Engineer: The target is a rubrerythrin diiron-binding domain-containing protein from an Altiarchaeales archaeon.

Target sequence: MEDKSNIIGIIFDFAIHLEEENHFFYNECALKVRDKEAKDMFNFLANEESKHRDIVINLKNKYLMDSDEEYQIGEIESGNISTEVIDKDEIVEKYDLLDVLNRAIYVEKQSIKLYKNLLNEEFPGYVKDALRRIIEEEERHLSILENEMKSVTDVGAFVDFREVTY

Starting minibinder: MDDEIERLIKLIIKIFFKNIMPKFAFIRDRDDDNVEEVLRPFQKIYERIEKKLSPKAREILEKLMEEFLKEFEDDR

Backbone model:
């Protein structure tokens, strides 16, 4: 097995891990917020990260064809790569809500950077098409979070993220 | 080929450490370039990375990791 294929498999494994950590983060946010609109938004984002994880798993398997299934990152027992641990039982106060939203915005920005960096690499068209789709979705998530950040800052309340449009 | 492998390894380092280094600000106080100590929170993942690499690529990873850690320390 050539070093290039091994390294690319590792990069896919890292992306898969990042999506899993982001999924865990959004699920914890959804469990810990009381506000219905916030809970709906975080559940939506958690589901989106799960879809992205599955897309990257499929990209990895197809790219590495006939290959060693040992490229999968094993279970992430410690969660040591994740930087987004929520240490409160509930997220109620305005400053805690803003902190979580800031952390979510950071998470989405890091995901966008990851996938944009991958677009610069030599990949088949089907990989690049999937990466572009993920980037577009992450950019929409960033816009949702930034709008909610403004709403919480201005009025202390979340809005229905699906109804904020022209 | 070696340029491409080096570029891809730099990408791994960028992705892996840019996501975690803000939580390890105290690492910048070390003059020692002991890669294992810096990577301890991610040691299992780092070991899997090394297992997948040839000795040559592994050497490149170690050198670039040391350079990254020195650069991080100097920036702070």
């Amino acid at each position: 097995m050539e070093d290039k294929s091994n390294i690319i498999g590792i990069i896919f494994d890292f992306a898969i891990h990042l999506e899993e950590e982001n999924h865990f983060f959004y699920n914890e946010c959804a469990l810990k917020v009381r506000d219905k609109e916030a809970k709906d938004m975080f559940n939506f984002l958690a589901n989106e990260e799960s879809k992205h994880r599955d897309i990257v798993i499929n990209l990895k398997n197809k790219y590495l064809m006939d290959s060693d299934e040992e490229y999968q990152i094993g279970e992430i027992e410690s969660g040591n790569i994740s930087t987004e641990v929520i240490d409160k039982d509930e997220i109620v106060e305005k400053y805690d809500l803003l902190d979580v939203l800031n952390r979510a915005i950071y998470v989405e920005k890091q995901s966008i950077k990851l996938y944009k960096n991958l677009l610069n690499e030599e990949f088949p068209g089907y990989v690049k098409d999937a990466l572009r789709r993920i980037i577009e979705e992450e950019e929409r998530h960033l816009s949702i979070l930034e709008n909610e950040m403004k709403s919480v800052t201005d009025v202390g309340a979340f809005v229905d993220f699906r109804e904020v449009t022209y | 080929m070696d340029d491409e492998i080096e570029r891809l390894i730099k990408l791994i380092i960028k992705i892996f450490f840019k996501n975690i280094m803000p939580k390890f600000a105290f690492i910048r106080d070390r003059d020692d370039d002991n890669v294992e100590e810096v990577l301890r929170p991610f040691q299992k993942i780092y070991e899997r990375i090394e297992k997948k690499l040839s000795p040559k690529a592994r050497e490149i990873l170690e050198k670039l990791m040391e350079e990254f850690l020195k650069e991080f320390e100097d920036d702070r």

Analyst: All structures and binding outcomes here are predictions from modeled target–binder complexes, not measurements.

Engineer: The first round is p.Glu4Leu/p.Phe42Lys. Binder Glu4 forms a salt bridge with target Lys4 but sits near the like-charged Glu122, while binder Phe42 grazes target Ile81. How well is this variant predicted to bind?

Analyst: Probably less well than the starting design, which remains the current lead. The model cannot place the variant reliably. Losing a charge pair or replacing an aromatic ring with a charge could each be responsible.

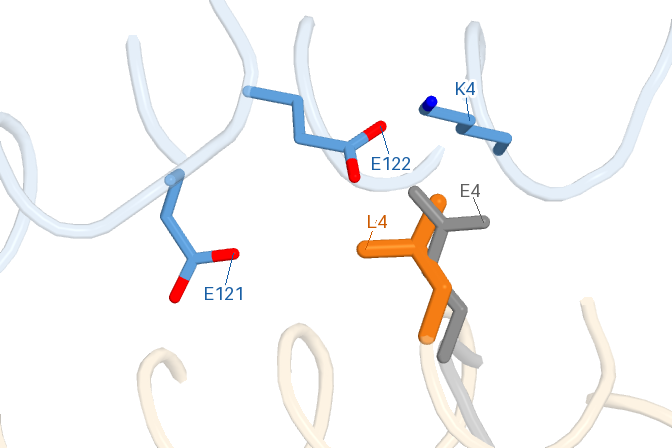
The p.Glu4Leu change, laid onto the earlier pose near target Lys4, Glu121 and Glu122, with the old side chain gray, the new one orange and target residues blue. In every panel, a dashed line is a polar contact in that particular model; some don't hold up in repeat predictions, and the text doesn't count them.

Engineer: In the binder loop after helix 2, Ser54 hydrogen-bonds to target Asp3, including through the backbone. Is p.Ser54Arg an upgrade or a downgrade?

Analyst: A predicted downgrade, again with no dependable pose. Arginine might seem a natural partner for aspartate, but it may be too long for a spot where serine bonds at close range.

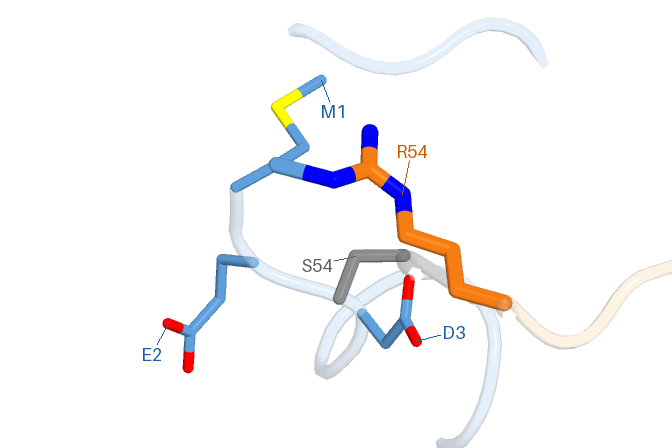
The p.Ser54Arg change beside target Met1, Glu2 and Asp3.

Engineer: On binder helix 2, Phe42 brushes target Ile81 and Ile45 rests against target Ile76. Does p.Phe42Ala/p.Ile45Ala loosen the hold?

Analyst: No, the predicted hold is about the same, so the current lead stays. Neither alanine keeps a steady contact, but the binder shifts, bringing its Lys23 to target Asn22 and Val107 and its Phe24 to target Glu21. These helix 1 contacts may offset the loss.

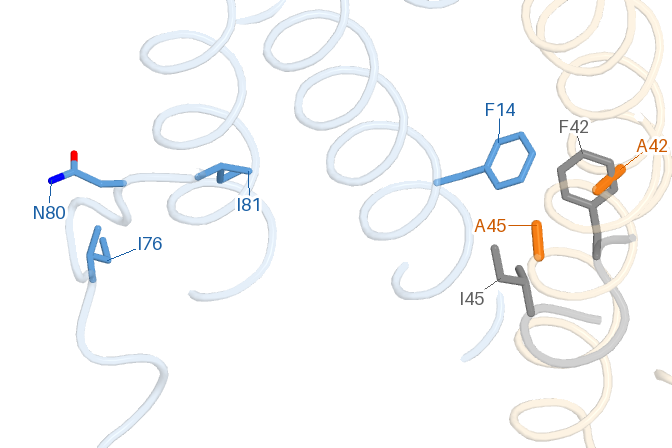
The p.Phe42Ala/p.Ile45Ala changes near target Phe14, Ile76, Asn80 and Ile81.

Engineer: Next is p.Asn19Val/p.Lys23Gln, on helix 1. Binder Asn19 only skims target Phe14, Leu18, Ile81, Tyr106 and Gln110, and binder Lys23 lies against target Thr83. How is it expected to bind?

Analyst: Probably better, and it becomes the current lead. In a shifted pose, Val19 packs against target Gln110, Lys113 and Leu114, with a backbone hydrogen bond to Gln110. Gln23 hydrogen-bonds to target Asn22 and touches Val107. A small nonpolar group and a neutral amide plausibly seat the helix better, though neither change can be credited alone.

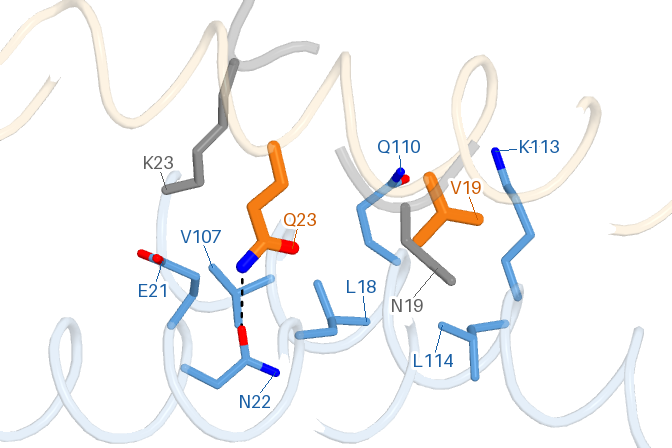
The p.Asn19Val/p.Lys23Gln changes, with the earlier binder laid onto the variant's pose, among target Leu18, Glu21, Asn22, Val107, Gln110, Lys113 and Leu114.

Engineer: Binder Gln23 now meets target Asn22 and Val107, and binder Ile45 leans on target Phe14. Is p.Gln23Leu/p.Ile45Met a step up or down?

Analyst: A sideways move in the predictions, so it is not kept. The pose shifts, Leu23 lies against target Tyr106, Val107 and Gln110, and Met45 reaches target His17 as well as Phe14. The extra packing may balance the loss of the Asn22 hydrogen bond and of a salt bridge from binder Arg48 to target Asp13.

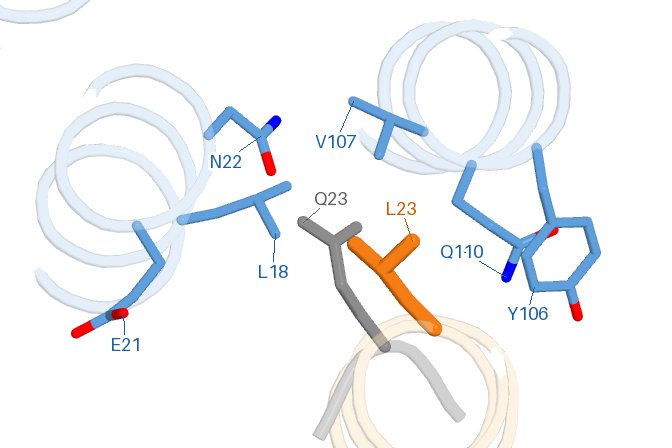
The p.Gln23Leu change among target Leu18, Glu21, Asn22, Tyr106, Val107 and Gln110.

Engineer: Binder Ile12, on helix 1, sits against target Ile7, Ile10, Ile11 and Phe14. Does p.Ile12Leu weaken the hold?

Analyst: No, the predicted hold becomes firmer, and this is now the current lead. Leu12 keeps that patch except for Ile7. The binder resettles, with its Leu8 on target Lys4 and its Ile45 moving from target Phe14 to Ile81. Leucine is similarly hydrophobic but branches farther from the backbone, which may suit both the helix and this surface better.

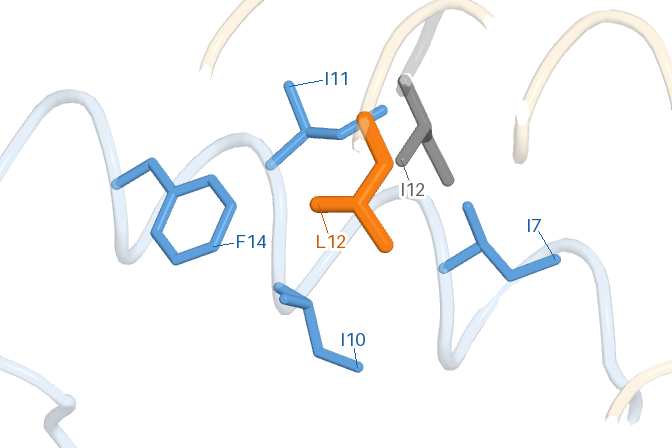
The p.Ile12Leu change beside target Ile7, Ile10, Ile11 and Phe14.

Engineer: Binder Ser54 still hydrogen-bonds to target Asp3. How does the binder fare with p.Ser54Asn?

Analyst: It is predicted to bind less well, although Asn54 preserves the hydrogen bonds. Binder Ala57 leaves target Asp3, and binder Ile45 swings back from target Ile81 to Phe14. The contacts give no clear cause, but together with the arginine result this suggests the loop prefers serine's small size.

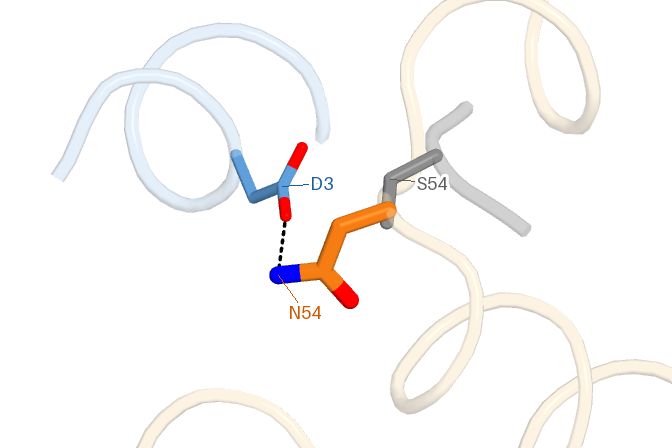
The p.Ser54Asn change beside target Asp3.

Engineer: On helix 1, binder Ile5 touches target Asp3, Lys4 and Ile7, while binder Ile20 covers target Phe14, His17 and Leu18. Is p.Ile5Val/p.Ile20Tyr an upgrade or a downgrade?

Analyst: A downgrade, as modeled. Val5 reaches only Asp3. Tyr20 keeps its partners and hydrogen-bonds to His17, but neighboring binder Val19 loses its contact with target Leu18 and its backbone bond to Gln110. Thinner packing at position 5 or crowding at 20 could be the cause.

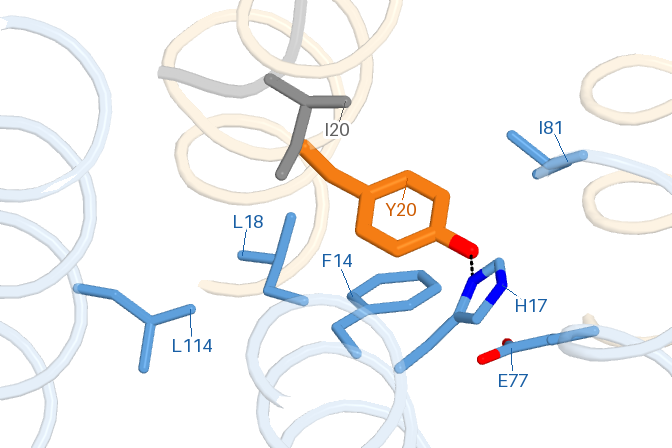
The p.Ile20Tyr change among target Phe14, His17, Leu18, Glu77, Ile81 and Leu114.

Engineer: Binder Ile49, on helix 2, contacts target Ile10, and binder Ala57, on helix 3, contacts target Asp3. Does p.Ile49Val/p.Ala57Lys reduce the hold?

Analyst: Yes, the predicted hold drops sharply. Val49 still touches Ile10, but Lys57 finds no lasting partner, even in Asp3. The pose shifts, and binder Lys52 loses its backbone bond to target Asn6. Lysine may need more room than alanine leaves, though the smaller valine could also contribute.

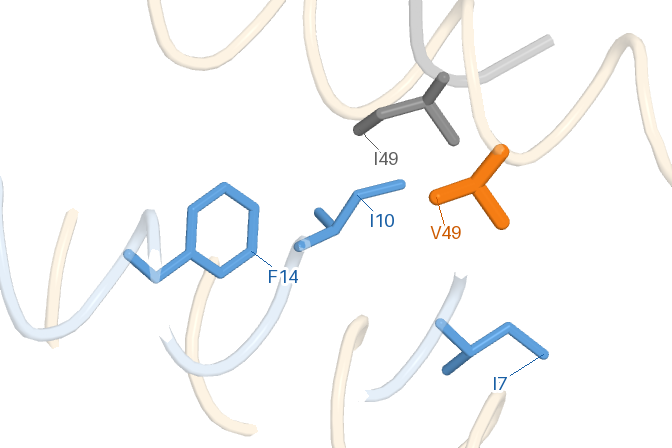
The p.Ile49Val change near target Ile7, Ile10 and Phe14.

Engineer: Binder Leu53, in the loop, rests on target Ile7. How well is p.Leu53Val predicted to bind?

Analyst: Probably less well than the current lead. Val53 only grazes target Asp3 and Ile7, so it seems too short to make leucine's hydrophobic contact.

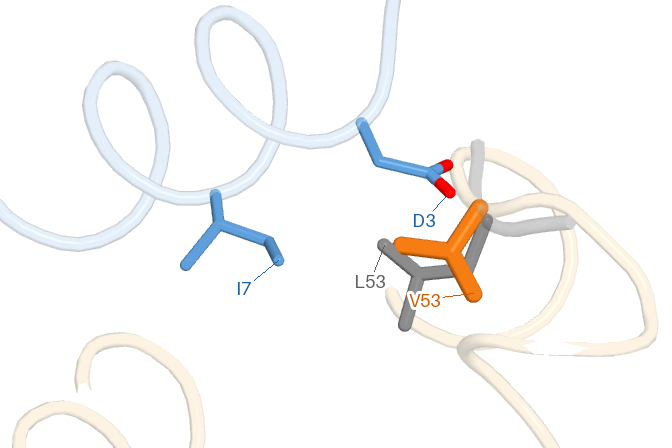
The p.Leu53Val change beside target Asp3 and Ile7.

Engineer: Binder Arg7, early in helix 1, forms a salt bridge with target Glu121. Is p.Arg7Met a gain or a loss?

Analyst: Neither, by prediction, and the current lead keeps its arginine. Met7 has no steady target contact, while binder Leu8 picks up target Ile7. The salt bridge appears dispensable, perhaps because water competes for both charges.

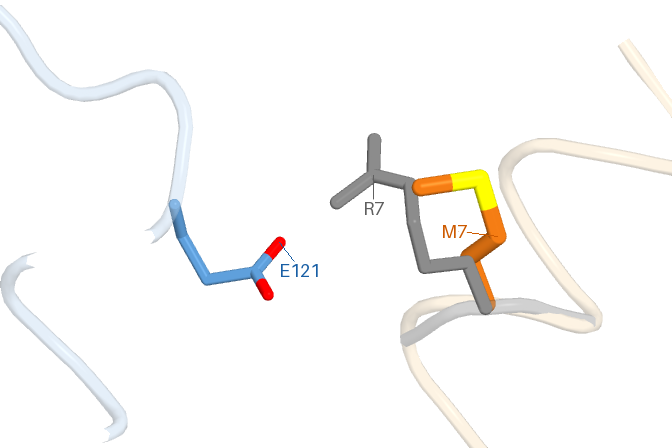
The p.Arg7Met change near target Glu121.

Engineer: Binder Leu12 sits on target Ile10, Ile11 and Phe14, and binder Phe42 now touches target Val85. Does p.Leu12Lys/p.Phe42Ala loosen the hold?

Analyst: Yes, the modeled hold is far weaker. Lys12 keeps Ile11 and Phe14 but loses Ile10, and Ala42 makes no lasting contact. A charge in that hydrophobic patch is the likelier cause, since Ala42 was tolerated earlier, although in a different pose and with a different accompanying change.

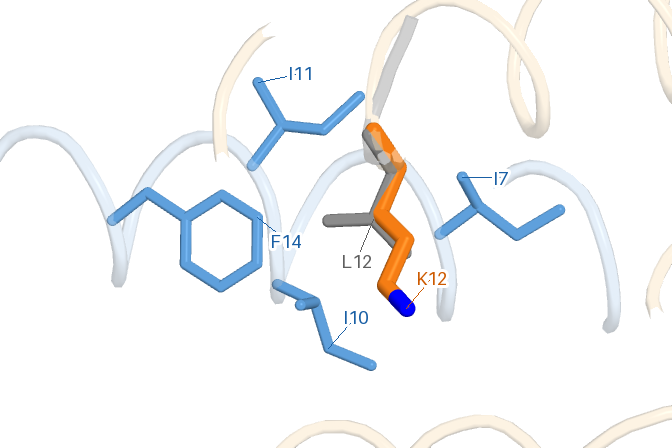
The p.Leu12Lys change beside target Ile7, Ile10, Ile11 and Phe14.

Engineer: Binder Phe24, on helix 1, makes only glancing contact with target Glu21 and Val85. How is p.Phe24Met expected to bind?

Analyst: Probably less well. Met24 just brushes Glu21, and binder Ile45 trades target Ile81 for Phe14. Such light contacts explain little, though the ring might help brace the binder's own helices.

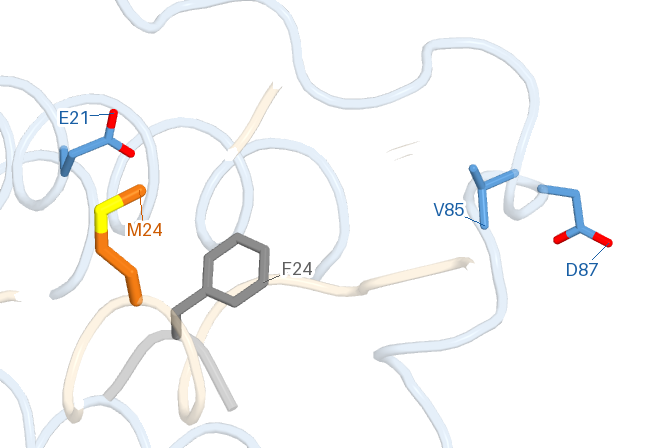
The p.Phe24Met change near target Glu21, Val85 and Asp87.

Engineer: In the current lead, binder Gln23 hydrogen-bonds to target Glu21 and Asn22 and packs against Leu18, Tyr106, Val107 and Gln110. Is p.Gln23Met an upgrade or a downgrade?

Analyst: A predicted downgrade. Met23 retains Leu18, Val107 and Gln110 but gives up Tyr106 and the hydrogen bonds. The amide seems useful in this pose. It may not be essential, since leucine broke even earlier, when it reached Tyr106 and came with Met45.

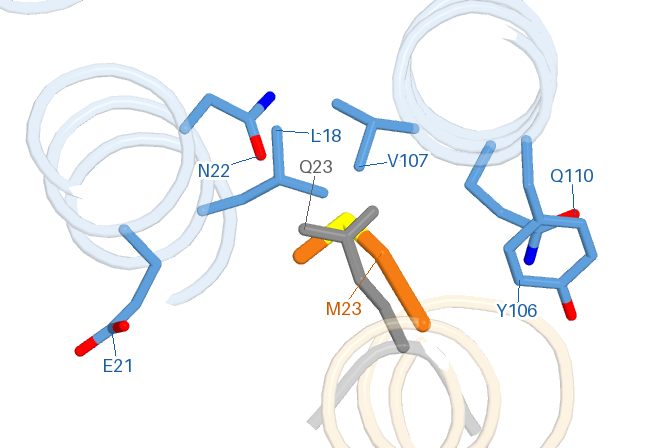
The p.Gln23Met change among target Leu18, Glu21, Asn22, Tyr106, Val107 and Gln110.

Engineer: Binder Asp29, in the loop after helix 1, forms a salt bridge with target Arg103. Does p.Asp29Asn weaken the hold?

Analyst: No, the predicted hold is essentially unaffected, and the current lead stands. Asn29 barely reaches Arg103, while binder Arg28 gains contact with target Ile91. This charge pair also seems to contribute little.

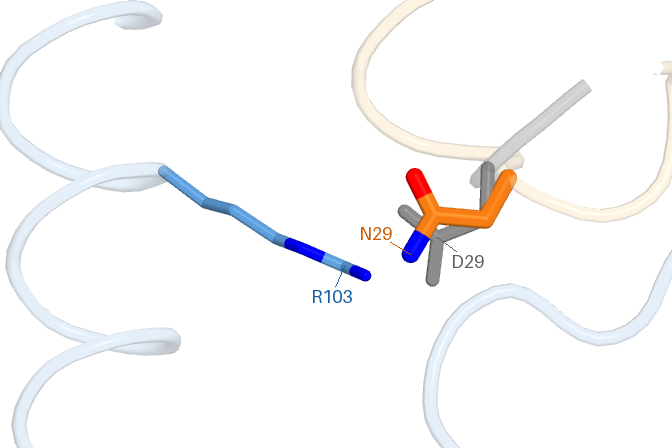
The p.Asp29Asn change beside target Arg103.

Engineer: Now p.Arg7Lys/p.Ile20Tyr. Binder Arg7 pairs with target Glu121, and binder Ile20 lies on target Phe14, His17 and Leu18. How well is it predicted to bind?

Analyst: Probably less well. Lys7 holds no steady contact. Tyr20 again hydrogen-bonds to His17, while binder Val19 loses target Leu18 and binder Gln23 loses target Tyr106. Because methionine at 7 was tolerated without the salt bridge, suspicion falls on tyrosine's bulk disturbing its neighbors, though tyrosine has not been tried alone.

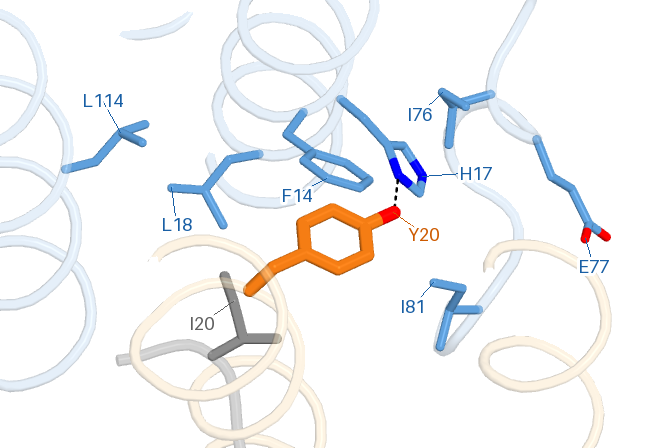
The p.Ile20Tyr change among target Phe14, His17, Leu18, Ile76, Glu77, Ile81 and Leu114.

Engineer: Binder Val19 nestles among target Leu18, Gln110, Lys113 and Leu114, with a backbone bond to Gln110. Is p.Val19Met a step up or down?

Analyst: A step down in predicted binding. The pose shifts and Met19 lands on target Phe14, His17 and Leu18 instead. Binder Lys14 loses its hydrogen bond to target Asn117, and binder Glu4 approaches the like-charged target Glu122. Methionine is probably too long for valine's niche. The original asparagine barely engaged it, so the site seems to want something both compact and nonpolar.

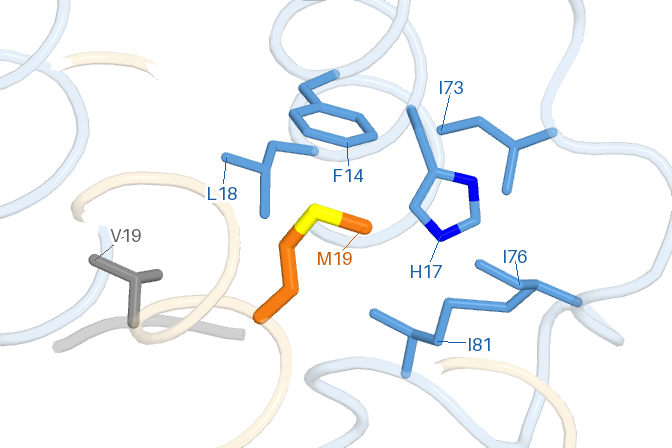
The p.Val19Met change, with the earlier binder laid onto the variant's pose, near target Phe14, His17, Leu18, Ile73, Ile76 and Ile81.

Engineer: Binder Ile15, midway along helix 1, contacts target Phe14 and Leu114, and binder Leu53 contacts target Ile7. Does p.Ile15Tyr/p.Leu53Val reduce the hold?

Analyst: Yes, the predicted loss is large. Tyr15 leaves Phe14 for target Ile11, Leu114, Asn117 and Leu118, hydrogen-bonding to the backbone of both leucines. Binder Lys14 loses its bond to Asn117, and Val53 only skims target Asp3, Asn6 and Ile7. Val53 alone cost less, so tyrosine probably adds to the loss, perhaps by fitting poorly where isoleucine sat.

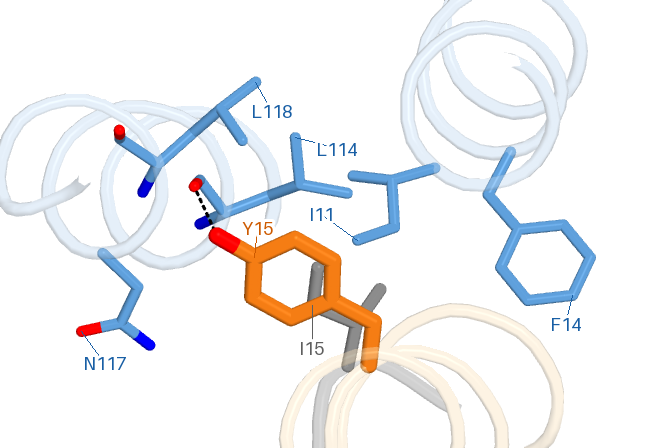
The p.Ile15Tyr change among target Ile11, Phe14, Leu114, Asn117 and Leu118.

Engineer: Which design comes out best overall?

Analyst: The one carrying p.Ile12Leu/p.Asn19Val/p.Lys23Gln. It is predicted to bind far better than the start, with a confidently modeled interface.

Final sequence: MDDEIERLIKLLIKIFFKVIMPQFAFIRDRDDDNVEEVLRPFQKIYERIEKKLSPKAREILEKLMEEFLKEFEDDR

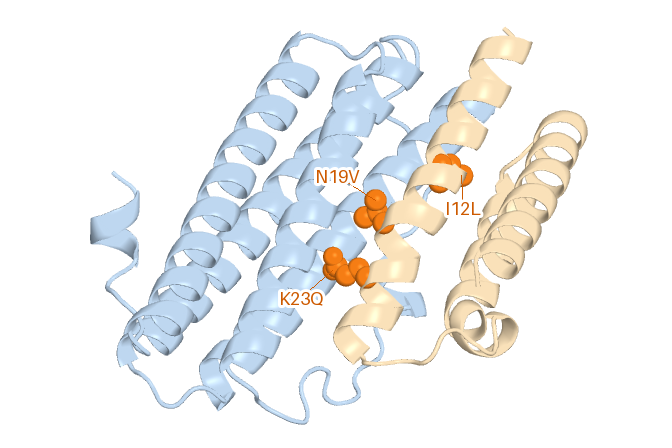
The whole final complex, with the target pale blue, the binder pale orange and the side chains that differ from the start as orange spheres.

Engineer: What does this target want from a binder?

Analyst: The predictions favor an interface carried mainly by binder helix 1, with closely fitting aliphatic side chains. That means leucine at 12 on target Ile10, Ile11 and Phe14, and compact valine at 19 against target Leu18, Gln110, Lys113 and Leu114. Isoleucine looks preferable at 15 and 20, flanking target Phe14, though that evidence comes from paired changes. Glutamine at 23 offers both packing and hydrogen bonds to target Glu21 and Asn22, and phenylalanine is worth keeping at 24. In the binder's second loop, the models favor leucine at 53 to reach target Ile7 and small, polar serine at 54 for target Asp3.

The salt bridges from binder positions 7 and 29 appear optional. The predictions argue against shortening 53, enlarging 54 and lengthening 19. Less certainly, they disfavor lysine at 12 or 57 and tyrosine at 15 or 20, where a new hydrogen bond does not appear to make up for a poorer fit.